Biochemist: The target is bacterial large ribosomal subunit protein uL22: MTATAALRHLRMSPRKLRPLCNEVRGKKVGDAVSFLMACRRKAAVPLLKLVRSAVANADRKGGVDVDNLYIRELLCDQGVTMKRWLTRAKGSASPILKRSSHLKVVLDEFTQ

The starting nanobody, numbered sequentially along its chain, is: QVQLVESGGGLVQPGGSLRLSCAASGFALRKVLSSWVRQAPGEGFEWVSSISISGRTTDGDSAKGRFTTSRDDAKNTLYLQMSNLQPEDTGVYYCATFSFSPDADDPVSWGQGTQVTVSS

Predicted starting complex, target first:
Amino acid sequence: MTATAALRHLRMSPRKLRPLCNEVRGKKVGDAVSFLMACRRKAAVPLLKLVRSAVANADRKGGVDVDNLYIRELLCDQGVTMKRWLTRAKGSASPILKRSSHLKVVLDEFTQ
Amino acid sequence: QVQLVESGGGLVQPGGSLRLSCAASGFALRKVLSSWVRQAPGEGFEWVSSISISGRTTDGDSAKGRFTTSRDDAKNTLYLQMSNLQPEDTGVYYCATFSFSPDADDPVSWGQGTQVTVSS
Repeated sequence: MTATAALRHLRMSPRKLRPLCNEVRGKKVGDAVSFLMACRRKAAVPLLKLVRSAVANADRKGGVDVDNLYIRELLCDQGVTMKRWLTRAKGSASPILKRSSHLKVVLDEFTQ
Repeated sequence: QVQLVESGGGLVQPGGSLRLSCAASGFALRKVLSSWVRQAPGEGFEWVSSISISGRTTDGDSAKGRFTTSRDDAKNTLYLQMSNLQPEDTGVYYCATFSFSPDADDPVSWGQGTQVTVSS
């Protein structure tokens, strides 16, 4: 049995997310959560919420033991980059790039 | 209201023992993943150990062989039994929980911490 969750349009650069994704990919859910909770990086917050959503989806399918779940896949894709213009004196403007990310997690059960 | 309150810290000599407690209210510990996390002065957080919903414990490298994490579901209290304490174990010890329930606004809860000082 597999369960998934996604977080789209996260206002955070993939550069900040991917190192954490690489650390937790393949881990049991409990071990991944323990690592992310002790991590002081802001990027851990959306990953923790993503894992919670995936576990909730697994539980909705029935009778899941969280201790038997692991992160089979954890994808971090670049989302839309928005341009904003900062107006400066005398009508000039400077572009500001607002990057975003899409996250997807796939949980699977050990054995059976 | 969700609340975690640590206690049991204090001053001990090297080689000594302490038992830390974390009383939880507003939710059941048997429904969350629980962890002990510590912070030495001027350093980042270090994961000490975790106990899963089913009661399976996982220890960090610093805790292996010296610390035991347990949970009393009837008292809704998490414990950390520490033995053979050394000066490098000095720091503030926090309990932290992760709720898998979608009802929680923030899946992570932290206590305020209890100070452990190991010195001669």

Structural biologist: Every structure and effect on binding here is computed, not measured.

Biochemist: In the first round, does S35L+A96L+F100Q bind more tightly or more loosely than the starting design?

Structural biologist: Far more loosely, by prediction, so the start remains our baseline. The binder's Phe100, in CDR3, rests against target Val29, Val55 and Val66, a greasy patch that probably suits polar glutamine poorly. But the variant cannot be placed reliably, and either new leucine could share the blame.

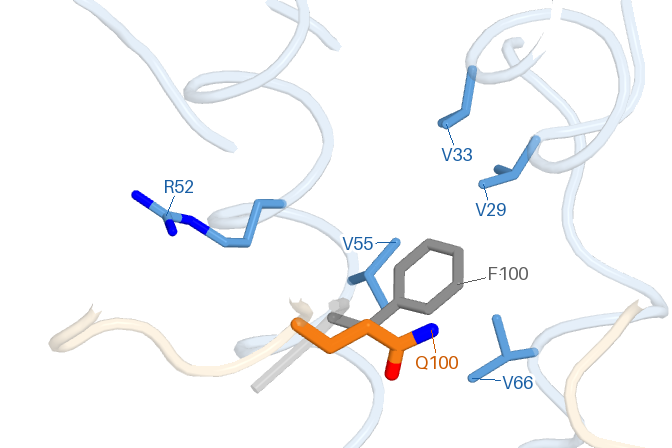
F100Q near target Val29, Val55 and Val66, with the old side chain gray, the new one orange and target residues blue. Dashes in these pictures mark polar contacts in a single prediction; only those that persist from model to model count as bonds in the text.

Biochemist: In the model, does L33I+I53L+P102S+D105I tighten or loosen the complex?

Structural biologist: It loosens the modelled complex. Binder Leu33, in CDR1, sits against target Gly30, which isoleucine only grazes, perhaps because it branches nearer the backbone. The other edited positions make little contact before or after, and no single edit can be blamed.

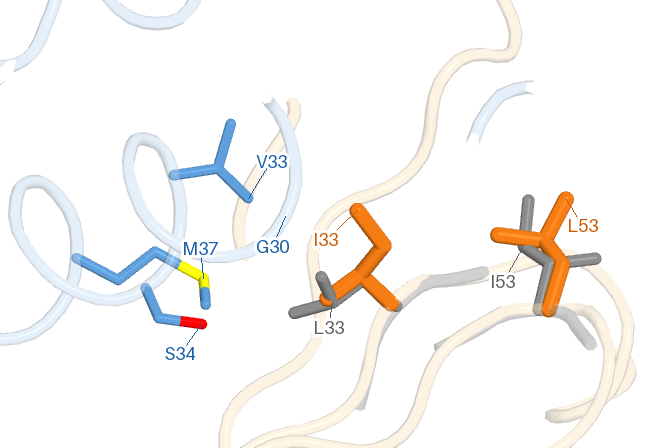
L33I and I53L, with target Gly30, Val33, Ser34 and Met37.

Biochemist: Is F100M a stronger binder than the baseline?

Structural biologist: No, it is predicted to be weaker. Methionine keeps target Val55 but loses Val29 and Val66, and binder Phe98 loses target Met37. Being hydrophobic seems insufficient here; a broad ring probably spans the valines better than a flexible chain.

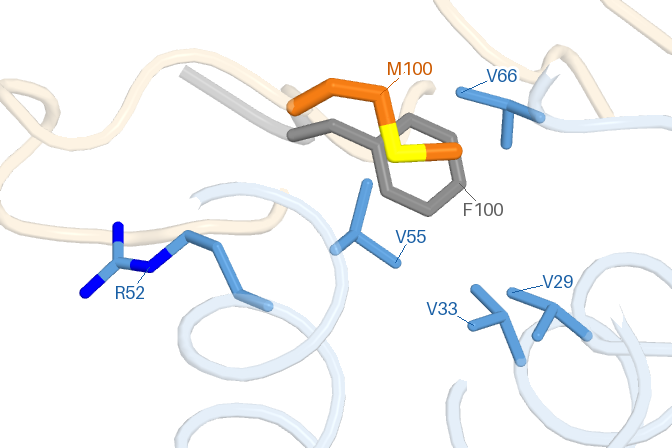
F100M among target Val29, Val55 and Val66.

Biochemist: Does T58S bind more tightly or more loosely?

Structural biologist: More tightly in the prediction, and it becomes the baseline. Threonine at this CDR2 position hardly meets target Asp31, whereas serine hydrogen-bonds to it. Dropping the methyl may free the hydroxyl to turn toward the carboxylate. Binder Ser35 also gains a hydrogen bond to target Ser34, and binder Phe100 reaches target Val33.

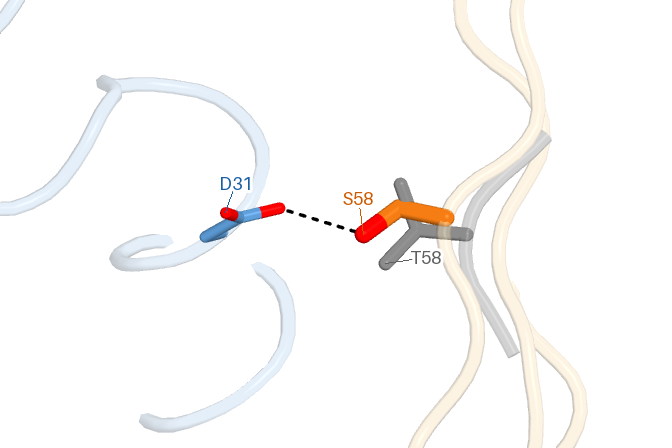
T58S beside target Asp31.

Biochemist: Does S58L+T97A+P107V tighten or loosen the complex?

Structural biologist: The predicted complex loosens. Binder Leu58 leans on target Gly30 but cannot hydrogen-bond to Asp31. In CDR3, Val107 contacts target Leu48 and Lys49 instead of Arg52, while binder position 97 stays marginal. The missing hydroxyl is a plausible cause, though this round doesn't isolate it.

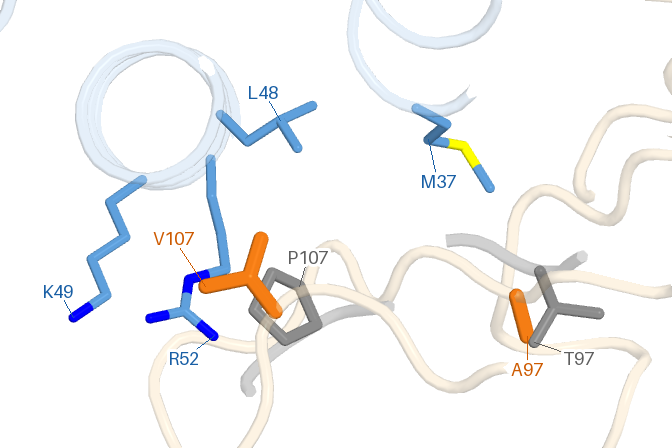
P107V and T97A, with target Met37, Leu48, Lys49 and Arg52.

Biochemist: Is S58I alone stronger than the baseline?

Structural biologist: No, weaker in the model. Isoleucine likewise swaps the bond to target Asp31 for contact with Gly30, and the gains at binder Ser35 and Phe100 disappear. Hydrophobic bulk seems a poor substitute for that hydrogen bond.

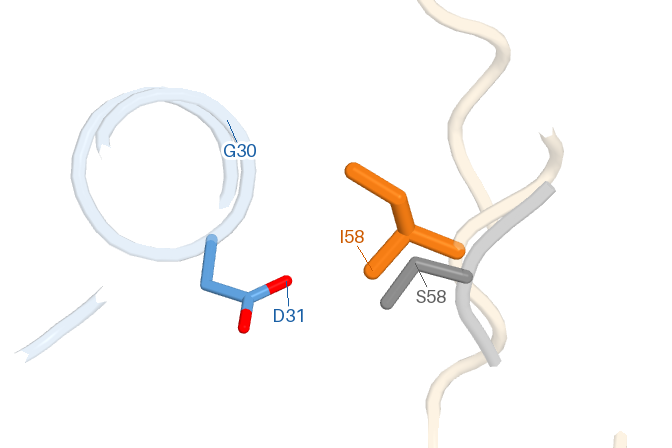
S58I beside target Gly30 and Asp31.

Biochemist: Does S99T hold the target more tightly or more loosely?

Structural biologist: Neither; predicted binding is about the same, so the baseline stays. Both residues only brush target Arg52 from CDR3, leaving the extra methyl little to do.

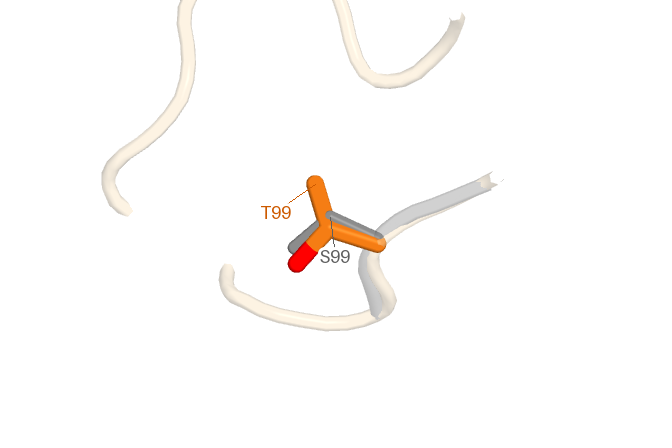
S99T, with no target residue near enough to draw.

Biochemist: Does A104K tighten or loosen the complex?

Structural biologist: Neither; modelled binding hardly changes, and alanine stays. This CDR3 residue hydrogen-bonds to target Arg52 through its backbone, which lysine supplies too.

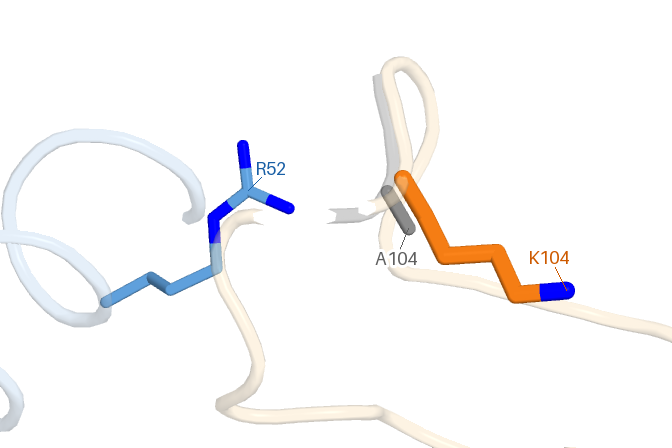
A104K beside target Arg52.

Biochemist: Is F98N a stronger binder?

Structural biologist: No, it is predicted to be far weaker. Binder Phe98, in CDR3, lies against target Val33, Met37, Leu48 and Arg52; small, polar asparagine keeps only the first two. A backbone bond to target Arg52 also shifts from binder Ala104 to Ser99. The ring probably fills a largely hydrophobic space between the target's helices.

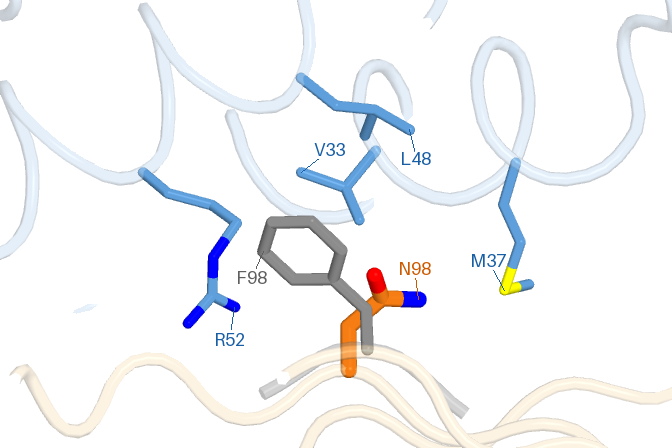
F98N among target Val33, Met37, Leu48 and Arg52.

Biochemist: Does F100L+D105L+P107L bind more tightly or more loosely?

Structural biologist: Far more loosely, the model says. Binder Leu100 retains only Val55 of the target's valine patch, and binder Leu105 makes no lasting contact. Binder Leu107 adds target Leu48 and Lys49, yet the combination still suffers. Losing the ring probably contributes, as with F100M.

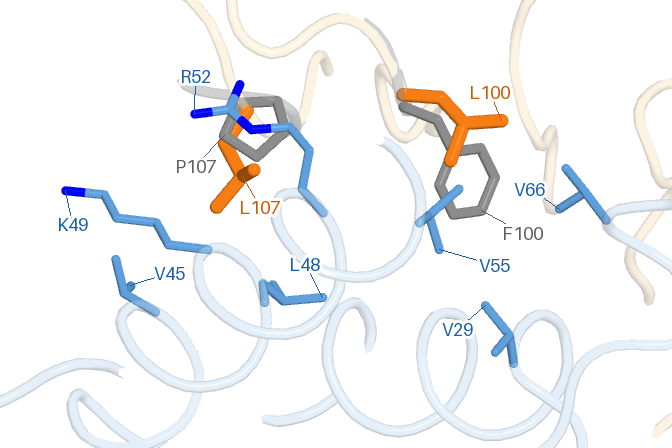
F100L and P107L, with target Val29, Leu48, Lys49, Arg52, Val55 and Val66.

Biochemist: Does S101D tighten or loosen the complex?

Structural biologist: Neither, by prediction, so the baseline stands. Either CDR3 residue bonds to target Arg52 through its backbone. Neighbouring binder Pro102 settles against target Ala56, without evident benefit.

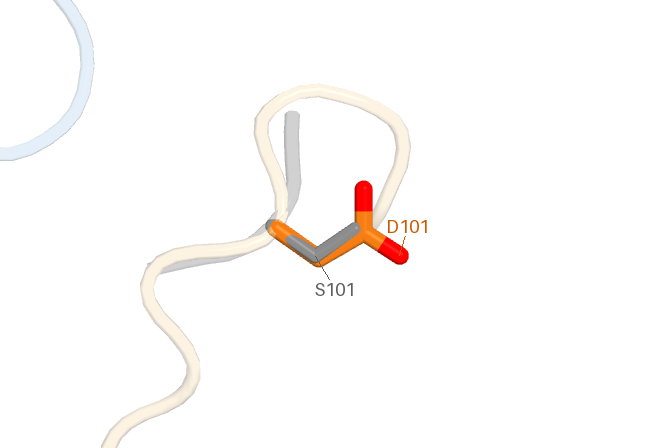
S101D, with no target residue close enough to show.

Biochemist: Is S54R+S99D+P107W stronger than the baseline?

Structural biologist: Yes, stronger in the prediction, and all three edits carry forward. In CDR2, Ser54's hydrogen bond to target Asp67 gives way to an arginine salt bridge with target Asp65. Binder Asp99 gains a backbone bond to target Arg52. Binder Trp107 covers target Leu48, Lys49 and Arg52, where proline met only Arg52, although binder Val108 loses target Met37. Both charge pairing and broader packing may help; their shares aren't separable.

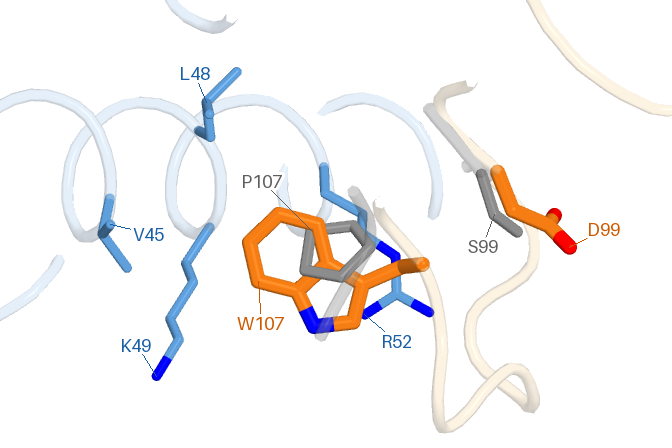
P107W and S99D, with target Val45, Leu48, Lys49 and Arg52.

Biochemist: Does S58D bind more tightly or more loosely than this new baseline?

Structural biologist: More loosely, as computed. Aspartate forms a salt bridge with target Lys28, but presses a negative charge against target Asp31, serine's former hydrogen-bond partner. Binder Ser50 also loses its bond to target Ser34. Repulsion and lost bonds probably outweigh the new bridge.

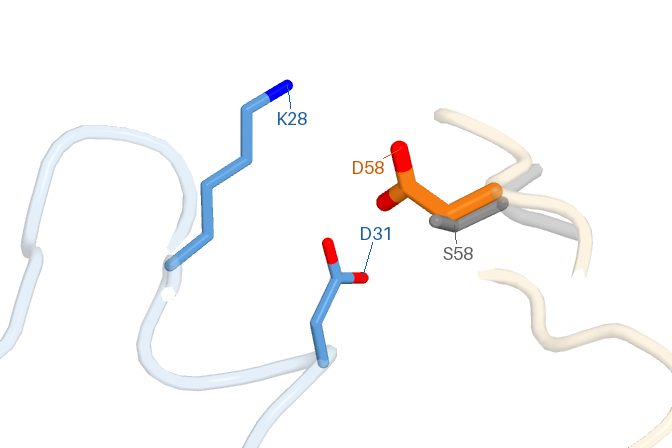
S58D with target Lys28 and Asp31.

Biochemist: Does S35T+I53Q+F100Y+S101D tighten or loosen the complex?

Structural biologist: It tightens the modelled complex and becomes the baseline. In CDR1, position 35 trades a hydrogen bond to target Ser34 for packing against Met37. Binder Tyr100 keeps a ring on target Val29, Val55 and Val66, though not Val33. Binder position 53 still has no stable partner, and Asp101 keeps the backbone bond. These contacts don't clearly explain the gain.

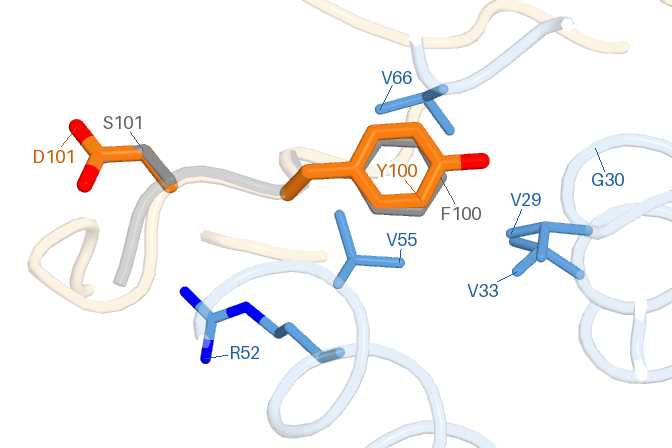
F100Y and S101D, with target Val29, Arg52, Val55 and Val66.

Biochemist: Is A104Q a stronger binder?

Structural biologist: No, it is predicted to be equivalent and isn't kept. As with lysine, the backbone bond to target Arg52 survives, suggesting that this side chain matters little.

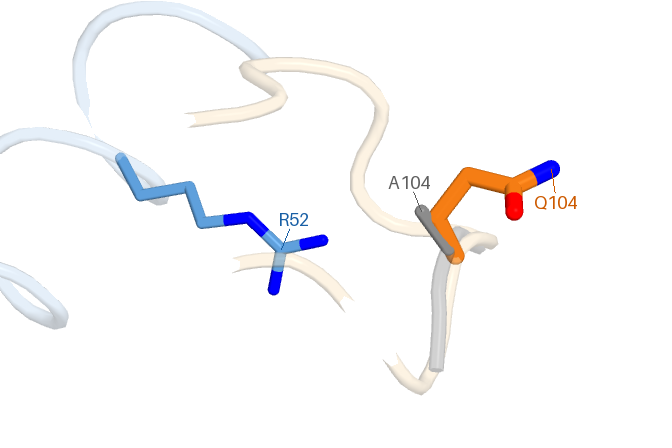
A104Q beside target Arg52.

Biochemist: Does R56N+Y100A+A104S bind more tightly or more loosely?

Structural biologist: More loosely in the model. Binder Arg56, in CDR2, forms salt bridges with target Asp65 and Asp67; neutral asparagine offers only a hydrogen bond to Asp67. Binder Ala100 reaches just Val55 among the target valines, while binder Ser104 preserves the backbone bond. The lost charge, the lost ring or both could be responsible.

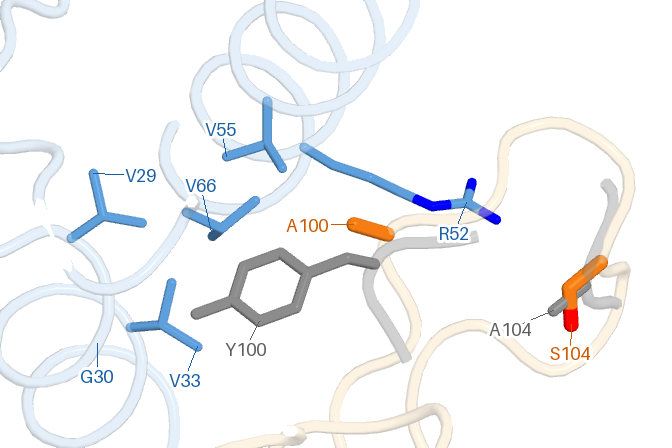
Y100A and A104S, with target Val29, Arg52, Val55 and Val66.

Biochemist: Does L33F+S58G+P102D tighten or loosen the complex?

Structural biologist: It loosens the predicted complex, despite several new contacts. Binder Phe33 adds target Gly30 to Val33, and binder Asp102 gains a salt bridge with target Arg60. However, binder Gly58 has no hydroxyl for target Asp31, and binder Ser50 loses its bond to target Ser34. Those hydrogen bonds may matter more than the additions.

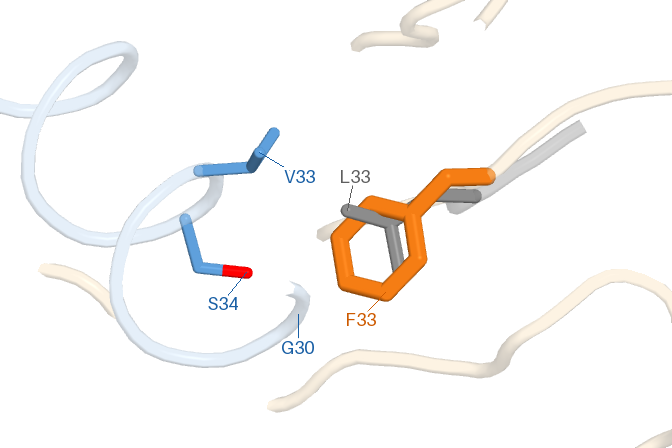
L33F near target Gly30, Val33 and Ser34.

Biochemist: Is S58N+D99W+P102W stronger than the baseline?

Structural biologist: No, it is expected to be weaker. Binder Asn58 touches target Asp31 without serine's hydrogen bond. Both tryptophans make backbone bonds to target Arg52, and binder Trp102 lies against target Ser53 rather than Ala56. Position 58 is again a suspect, but the bulky rings could contribute.

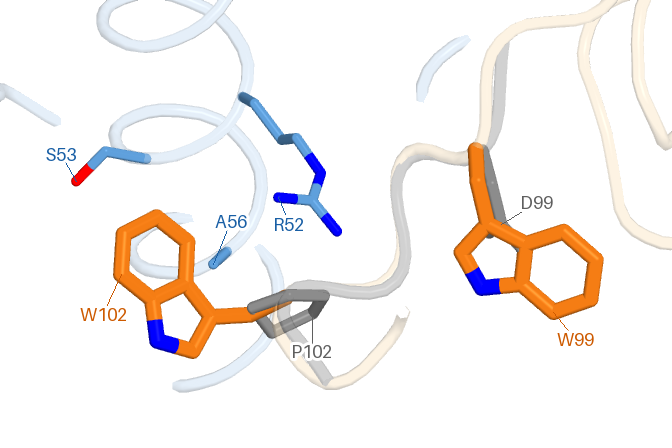
P102W and D99W, with target Arg52, Ser53 and Ala56.

Biochemist: Does S52D bind more tightly or more loosely?

Structural biologist: Far more loosely, by prediction. Binder Ser52, in CDR2, hydrogen-bonds to target Asp67. With aspartate, the nanobody adopts a different pose, pairing the new carboxylate with target Arg52. Repulsion from the target's acidic loop probably disfavors the original arrangement.

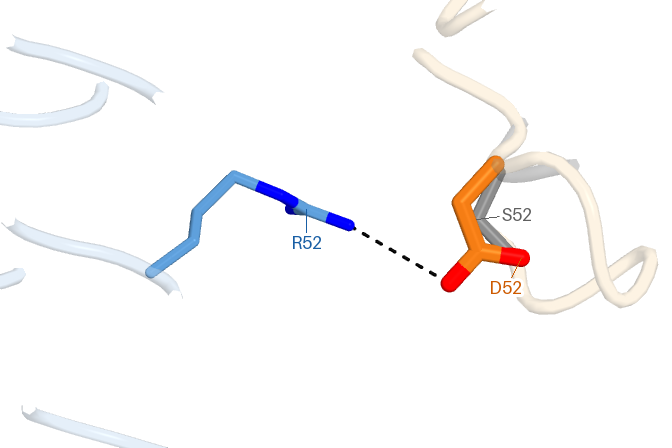
S52D with target Arg52, the old binder laid onto the new pose.

Biochemist: Which design comes out best overall?

Structural biologist: The one combining T58S, S54R+S99D+P107W and S35T+I53Q+F100Y+S101D. It is predicted to bind far better than the start, with a confidently modelled interface: QVQLVESGGGLVQPGGSLRLSCAASGFALRKVLSTWVRQAPGEGFEWVSSISQRGRTSDGDSAKGRFTTSRDDAKNTLYLQMSNLQPEDTGVYYCATFDYDPDADDWVSWGQGTQVTVSS

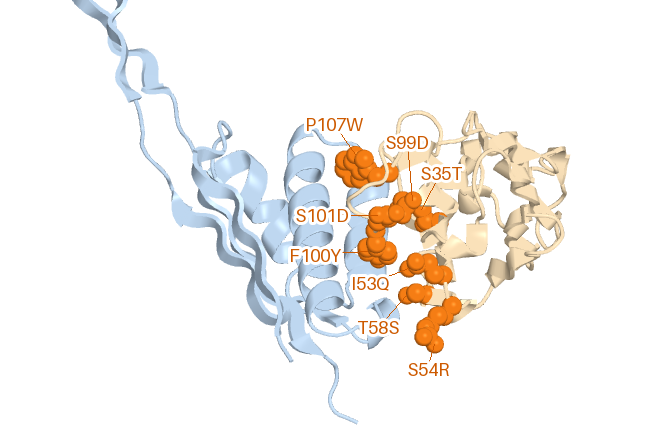
The whole final complex, target pale blue and binder pale orange, with side chains that differ from the start as orange spheres.

Biochemist: What does this target want from a binder?

Structural biologist: The predictions favor aromatic CDR3 residues against its helices: Phe98 on target Val33, Met37, Leu48 and Arg52, and phenylalanine or tyrosine at binder position 100 on the valine patch. Binder Trp107 covers target Leu48, Lys49 and Arg52, though its benefit is never isolated. Binder positions 99, 101 and 104 hold target Arg52 through their backbones and accept some side-chain variety.

In CDR2, they favor partners for the target's acids: serines at 52 and 58 for target Asp67 and Asp31 respectively, and, on evidence from combined edits, arginines at 54 and 56 facing the target's Asp65 and Asp67 loop. They disfavor removing the rings at binder positions 98 and 100, placing aspartate at 52 or 58, and trading the Ser58 hydrogen bond for hydrophobic bulk.